A tryptophan on one of the target's helices lay against both a tryptophan and a phenylalanine from the starting nanobody's CDR2. The target was the sporulation initiation factor Spo0A C-terminal domain-containing protein from Evtepia sp., and the site was a largely helical surface mixing hydrophobic and charged side chains. All structures and changes in binding described here were computed, not measured.

Target sequence: MGDRAEQMLRQWGVPPNYVGYAYLLDAADLFRQGVAPSPQLFETIAQRHGKRGFQVRKGMANVAKYLRTTAMGQAWRREQGRLLSHWDVIFLLWGAVGKGQP

Starting nanobody: QVQLVESVGGLVQPGDSLRLSCAASGPGLSRYSMAWFRQVPGKEREFVSHIAWFGVTLYADSVEGRFTISRDSAKRTVYLQMNTLAPEDTAAYYCAALGPRRYGMLDPDEYDSWGQGTLVTVSS

Predicted starting complex, target first:
Amino acid sequence: MGDRAEQMLRQWGVPPNYVGYAYLLDAADLFRQGVAPSPQLFETIAQRHGKRGFQVRKGMANVAKYLRTTAMGQAWRREQGRLLSHWDVIFLLWGAVGKGQP
Amino acid sequence: QVQLVESVGGLVQPGDSLRLSCAASGPGLSRYSMAWFRQVPGKEREFVSHIAWFGVTLYADSVEGRFTISRDSAKRTVYLQMNTLAPEDTAAYYCAALGPRRYGMLDPDEYDSWGQGTLVTVSS
């Protein structure tokens, strides 16, 4: 059900104990339901966890920060000329599970 | 700008394997993600598999575990290894390239370049 999103996170090597791991899987669930990426995403996910939106955003940003140290993040910096952000991670997941649905 | 040419497909029996290749050329190829789509007459193009320029692979549920996408940067070639083929895999298979600013990996309308397509027929 969330296997494509989890495949991506595993292939990227994101440690499952990062709180942002669970937040990104929640985002993928929303994307499969037709929700598009927007700042509202953070508050929507936060409700599931008893958190505030900025905590969810920070959790995802910590995943992106971790990914910058990996081969993926280094390739990103080389090919895109900028650091991988949490928005890049969010849009990549959306493209894998949600984008392209009418 | 990117040009794609698929290998010749084939006629095979159920349970057989077949390997498709896609030769790619053009400027900036290392920044492109690659994918395979397939199409049965009268239906829309269906996502099969994707390999991102940063190495991540994705598969349609219907082919996961049976098909493998890979990429040889030195030969500028993308492959689709198709195992355990069944009649429902019969389709025209297309190689496609997705630009670095596109995120719609499953959406054929997001892809910049397409091969000519190659027919794979699995008879029963």
């Amino acid at each position: 059900m969330g296997d494509r999103a989890e495949q991506m996170l595993r292939q990227w090597g994101v440690p499952p104990n990062y709180v942002g791991y669970a937040y990104l899987l929640d985002a993928a669930d929303l994307f499969r339901q037709g929700v598009a990426p927007s700042p509202q995403l953070f508050e929507t996910i936060a409700q599931r966890h008893g958190k505030r939106g900025f905590q969810v955003r920070k959790g995802m940003a910590n995943v992106a920060k971790y990914l910058r140290t990996t081969a993926m993040g280094q390739a990103w910096r080389r090919e895109q000329g900028r650091l991988l952000s949490h928005w890049d991670v969010i849009f990549l997941l959306w493209g894998a599970v949600g984008k392209g649905q009418p | 700008q990117v040009q794609l040419v698929e290998s010749v497909g084939g006629l095979v029996q159920p349970g057989d394997s077949l390997r498709l290749s896609c030769a790619a050329s053009g400027p900036g190829l290392s920044r492109y993600s690659m994918a395979w789509f397939r199409q049965v007459p009268g239906k829309e193009r269906e996502f099969v598999s994707h390999i991102a320029w940063f190495g991540v692979t994705l598969y349609a549920d219907s082919v996961e575990g049976r098909f493998t996408i890979s990429r040889d940067s030195a030969k500028r070639t993308v492959y689709l290894q198709m195992n355990t083929l069944a009649p429902e895999d019969t389709a025209a298979y297309y190689c496609a390239a997705l630009g670095p600013r596109r995120y719609g990996m499953l959406d054929p309308d997001e892809y910049d370049s397409w091969g000519q397509g190659t027919l794979v027929t699995v008879s029963s």

Numbering runs sequentially along each chain, without an antibody scheme. Every swap was made in the binder and judged against the working design, the best one up to that point.

## Variant 1: L58F

L58F, in CDR2, was predicted to destabilize the complex severely. The leucine had rested against target R4, M8 and A96. The variant could not be placed reliably, so a ring too bulky for that space was only a possible explanation.

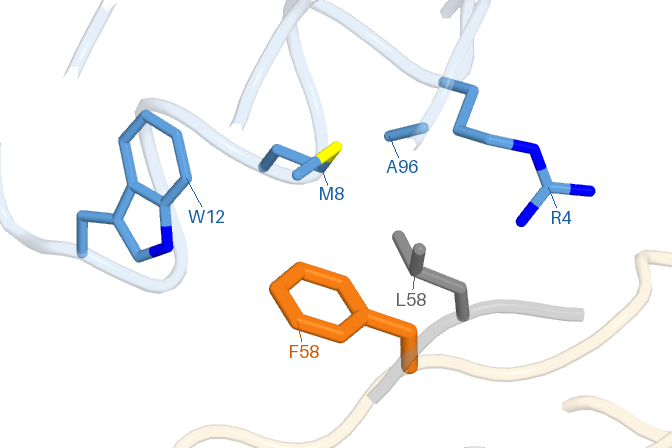
L58F near target R4, M8, W12 and A96, with the old side chain gray, the new one orange and target residues blue. The close-ups each come from a single predicted structure, whose polar contacts are dashed; a bond that most other predictions lack is treated as absent in the text.

## Variant 2: F54M

A large predicted destabilization followed F54M, also in CDR2. The phenylalanine had occupied a hydrophobic patch formed by target M72, W76 and L92. No dependable binding mode emerged with methionine, which is similarly greasy but flexible and without a flat face.

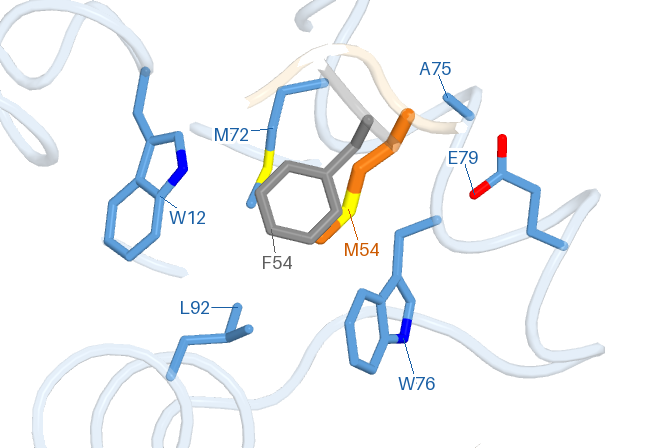
F54M beside target M72, W76 and L92.

## Variant 3: Y103E

In CDR3, Y103E was predicted to destabilize the complex greatly. The tyrosine had hydrogen-bonded to target D88 while lying against F91 and L92. The variant's placement was uncertain, but a carboxylate would plausibly suit neither the acid nor its nonpolar neighbours.

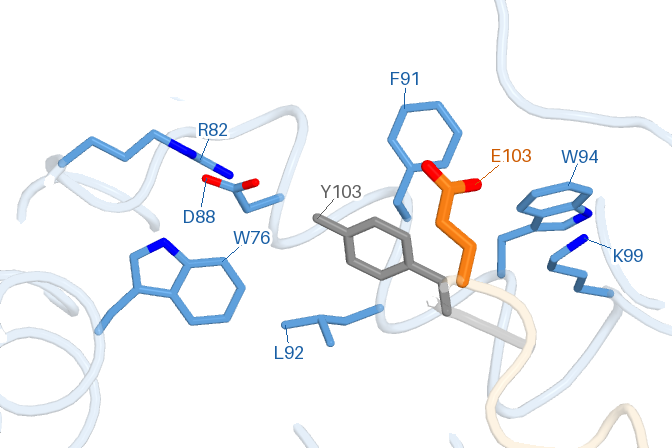
Y103E laid onto the earlier design's pose, near target D88, F91 and L92.

## Variant 4: L58D

With L58D, the modelled complex was far less stable. There was no trustworthy structure to inspect, though a short, charged aspartate probably could not replace leucine's nonpolar contact with target M8 and A96, even with the positive R4 nearby.

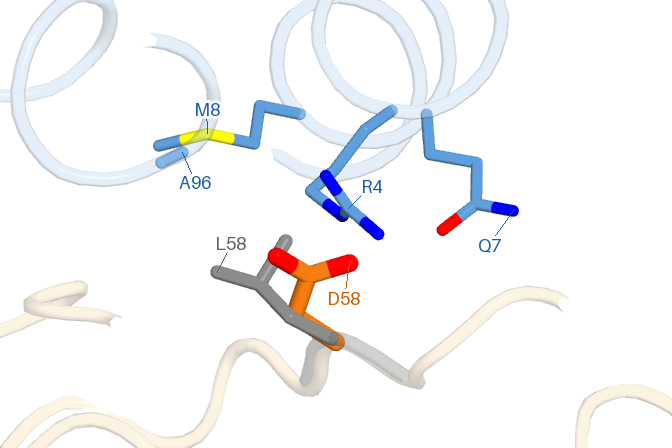
L58D superimposed on the earlier pose, with target R4, Q7, M8 and A96.

## Variant 5: Y103I

Y103I was predicted to be strongly destabilizing. Isoleucine kept hydrophobic character for target F91 and L92 but had no hydroxyl to offer D88. Its own contacts could not be established with confidence.

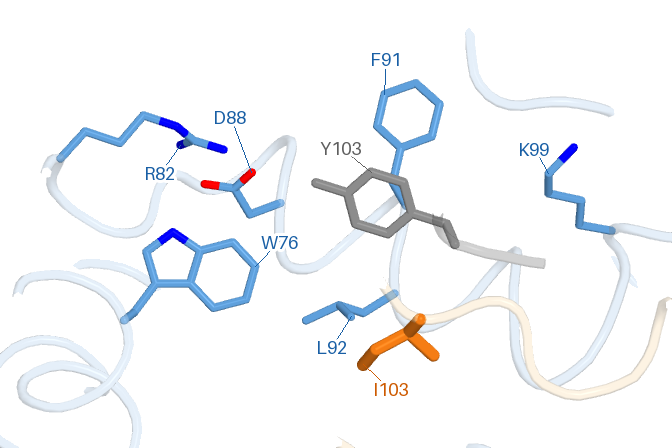
Y103I overlaid on the earlier pose, among target D88, F91 and L92.

## Variant 6: F54L

The prediction for F54L was a sharp loss of stability, and the binder's position was left unresolved. Since methionine had fared similarly, the patch at target M72, W76 and L92 seemed to need an aromatic ring as well as hydrophobicity.

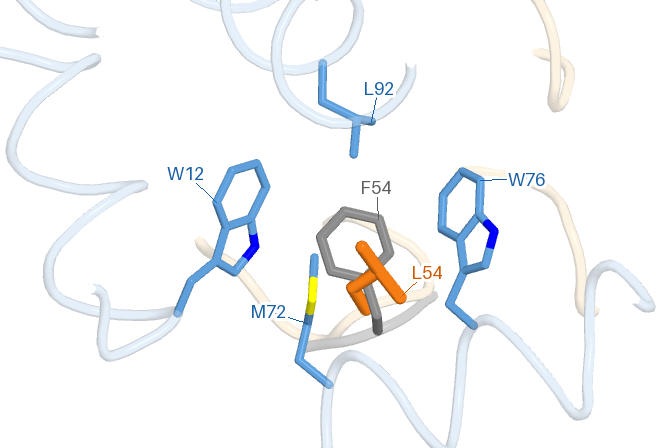
F54L with target W12, M72, W76 and L92.

## Variant 7: L106W

The CDR3 swap L106W was predicted to destabilize the complex heavily. Leucine had touched target A96, and an indole may have been too large so close to that helix, although no reliable model showed a clash. The starting nanobody remained the working design.

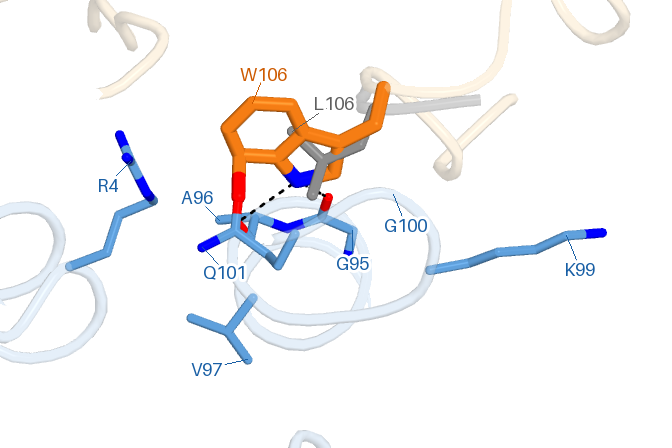
L106W near target G95, A96 and K99.

## Variant 8: G104R

G104R, in CDR3, was predicted to stabilize the complex and was carried forward. Glycine had only grazed target G95 and K99, whereas arginine lay along W94 and hydrogen-bonded to the target backbone at W94 and G98. A long side chain tipped with donors suits exposed carbonyls, and this apparently outweighed losing binder L58's contact with target A96 and binder E64's hydrogen bond to target Q7.

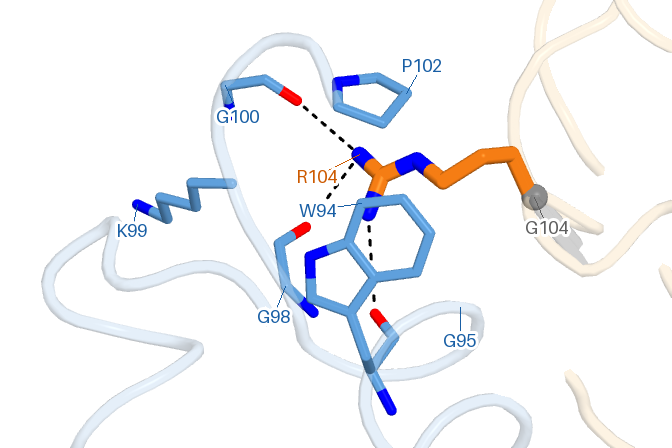
G104R alongside target W94, G95, G98 and K99.

## Variant 9: Y103R

Against the new working design, Y103R destabilized the predicted complex. Arginine still touched target F91, but gave up tyrosine's contacts with D88 and L92 and brought its charge close to target R82. Repulsion probably contributed, and binder S30 also lost a hydrogen bond to target E79. New hydrogen bonds elsewhere did not compensate.

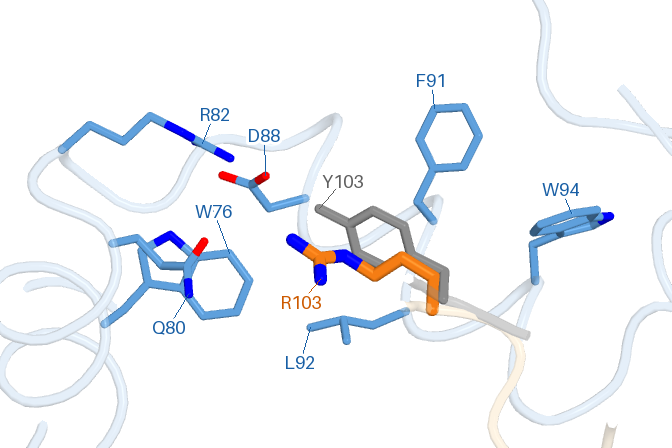
Y103R among target R82, D88, F91 and L92.

## Variant 10: Y103I

Y103I, now tried alongside binder R104, was predicted to destabilize the complex. Isoleucine met target F91 and W94, leaving L92 and the hydrogen bond to D88 behind. Binder R104 also lost its bond to the backbone of target W94, suggesting that the disturbance spread along the loop.

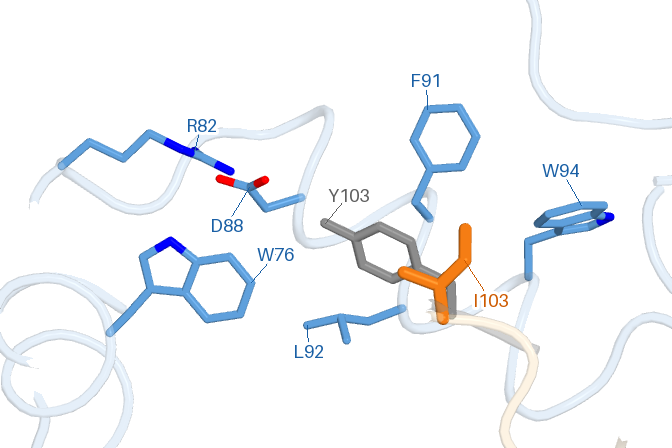
Y103I beside target D88, F91, L92 and W94.

## Variant 11: V56F

In CDR2, V56F stabilized the modelled complex and joined the working design. Valine had been touching target Q11 and W12; phenylalanine lay against M8 and W12, and binder T57 gained a hydrogen bond to target Q11. Methionine and tryptophan are good partners for a ring, but these contacts alone did not establish the cause of the gain.

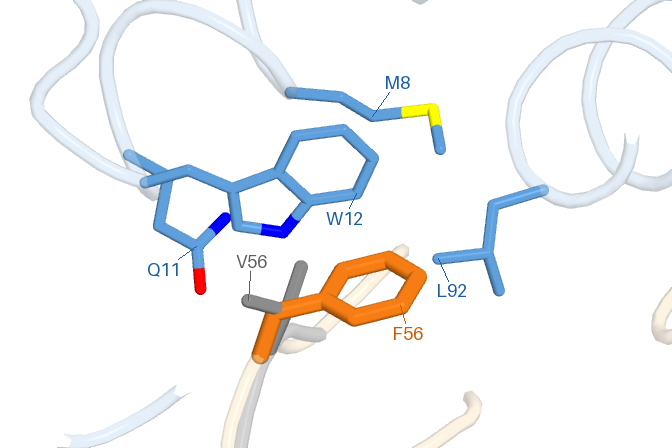
V56F with target M8, Q11, W12 and L92.

## Variant 12: R104Y

R104Y brought a large predicted destabilization. Tyrosine kept contact with target W94 and reached Q101, but lacked arginine's hydrogen bond to the W94 backbone. Further away, binder Y59 lost its backbone hydrogen bond to target R4. Simply covering the target tryptophan appeared to be insufficient.

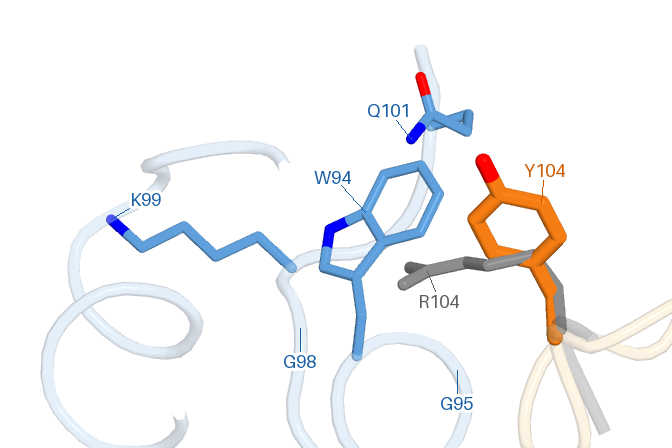
R104Y near target W94, G98 and Q101.

## Variant 13: W53F

The CDR2 swap W53F was predicted to stabilize the complex, and it was kept. The smaller ring released target A75 while holding W76, E79 and Q80. Binder F54 gained contact with target W12 and binder Y103 a hydrogen bond to target R82, although binder L58 left target M8. Trimming the ring may have let the loops seat better.

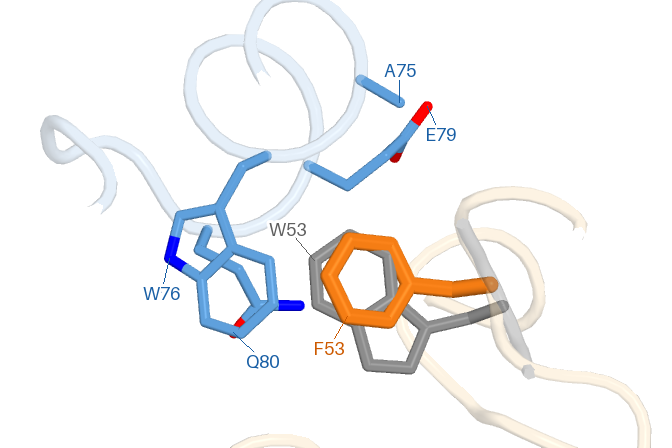
W53F against target A75, W76, E79 and Q80.

## Variant 14: Y103E

On this updated background, Y103E was predicted to destabilize the complex severely. Tyrosine had been hydrogen-bonding to target R82 and D88 and leaning on F91 and L92; glutamate retained only F91. A hydroxyl can both donate and accept, which probably suited that oppositely charged pair better than a carboxylate did.

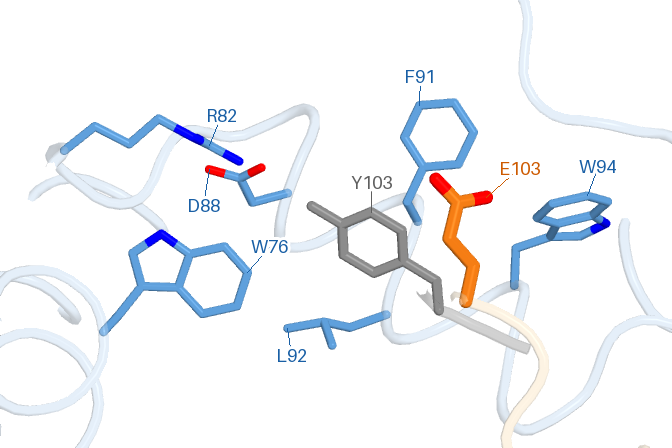
Y103E with target R82, D88, F91 and L92.

## Variant 15: F56A

F56A left predicted stability essentially unchanged, and phenylalanine stayed. The ring had contacted target M8, Q11 and W12, while alanine scarcely reached Q11 and W12. Binder L58 regained target M8, perhaps in compensation. The contacts did not explain why alanine matched phenylalanine when valine had fallen short on an earlier background.

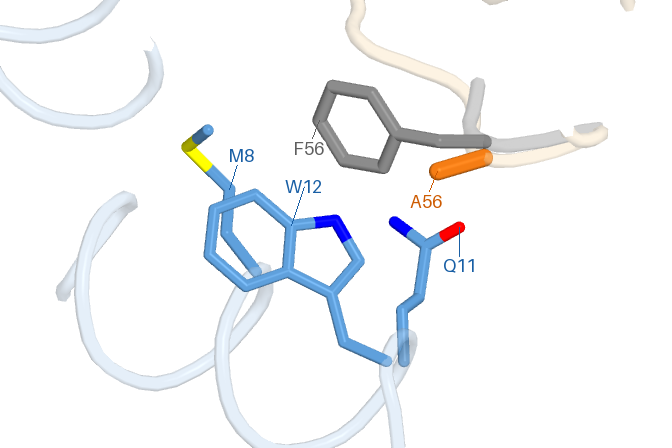
F56A beside target M8, Q11 and W12.

## Variant 16: F56W

F56W was predicted neither to stabilize nor to destabilize the complex appreciably, and was not adopted. Tryptophan covered the same target residues, M8, Q11 and W12. Elsewhere, binder R31 traded contact with target E79 for a backbone hydrogen bond to Q80, and binder M105 left target L92. The extra bulk seemed merely tolerated.

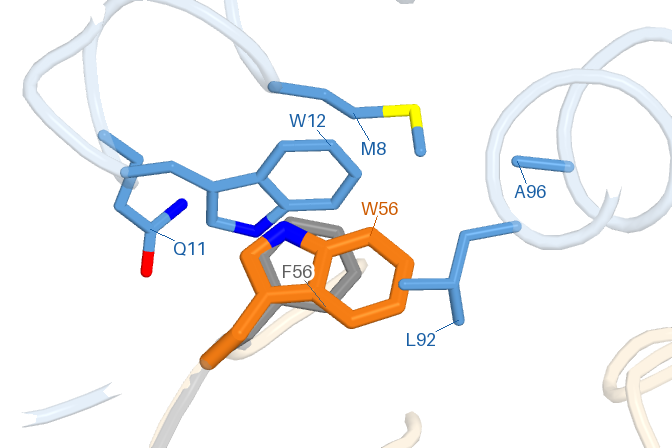
F56W near target M8, Q11, W12 and L92.

## Variant 17: Y103I

With binder F53 and F56 in place, Y103I greatly destabilized the computed complex. Isoleucine again settled on target F91 and W94, forfeiting L92 and the hydrogen bonds to R82 and D88. Hydrophobic contact alone apparently could not replace tyrosine's ring and polar tip.

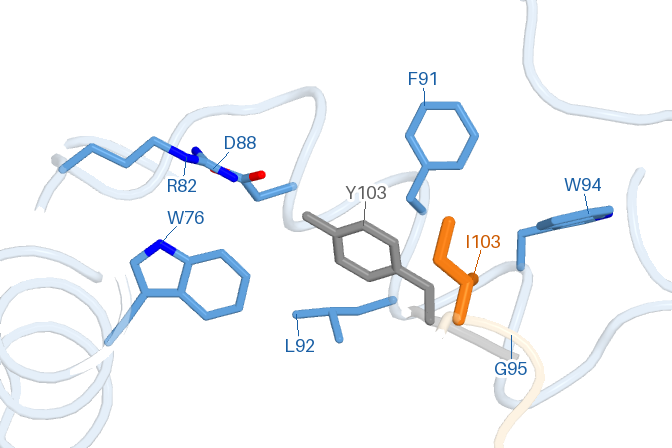
Y103I among target R82, D88, F91, L92 and W94.

## Variant 18: L58N

For L58N, the prediction was a much less stable complex. Asparagine touched target M8 instead of R4. Binder F56 lost contact with target M8, and binder T57 and Y103 lost hydrogen bonds to target Q11 and R82, respectively. Given the phenylalanine and aspartate results, leucine's size and nonpolar character probably helped position the surrounding interface.

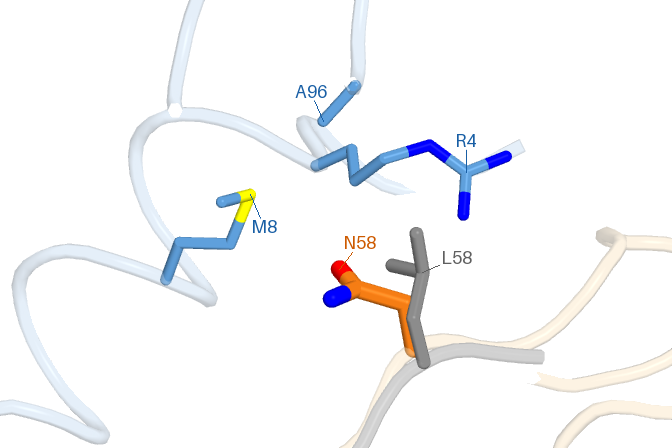
L58N with target R4, M8 and A96.

## The resulting design

The best design was variant 13, carrying W53F/V56F/G104R. Its complex was predicted to be far more stable than the starting one, and its interface was modelled with confidence.

Final sequence: QVQLVESVGGLVQPGDSLRLSCAASGPGLSRYSMAWFRQVPGKEREFVSHIAFFGFTLYADSVEGRFTISRDSAKRTVYLQMNTLAPEDTAAYYCAALGPRRYRMLDPDEYDSWGQGTLVTVSS

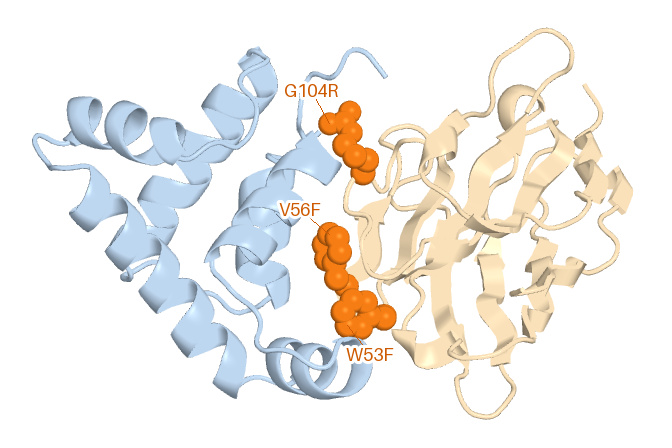
The whole final complex, with the target pale blue, the binder pale orange and the W53F/V56F/G104R side chains as orange spheres.

## What the target wants

The predictions favored an interface carried by CDR2 and CDR3, with binder positions 54, 58 and 103 especially demanding. They preferred phenylalanine at 54, against target W12, M72, W76 and L92, and leucine at 58, beside target R4. At 103 they preferred tyrosine, with its ring on target F91 and L92 and hydrogen bonds to R82 and D88.

Around these, phenylalanine did better than tryptophan at binder position 53. Arginine was the best residue tried at 104, lying on target W94, although its hydrogen bonds to the target backbone were absent from the final model. Binder position 56 was permissive, with alanine and tryptophan about as good as phenylalanine.

In the binder, the predictions argued against methionine or leucine at 54, aromatic or short polar residues at 58, charged or purely aliphatic ones at 103, tyrosine at 104, and tryptophan in place of leucine at 106.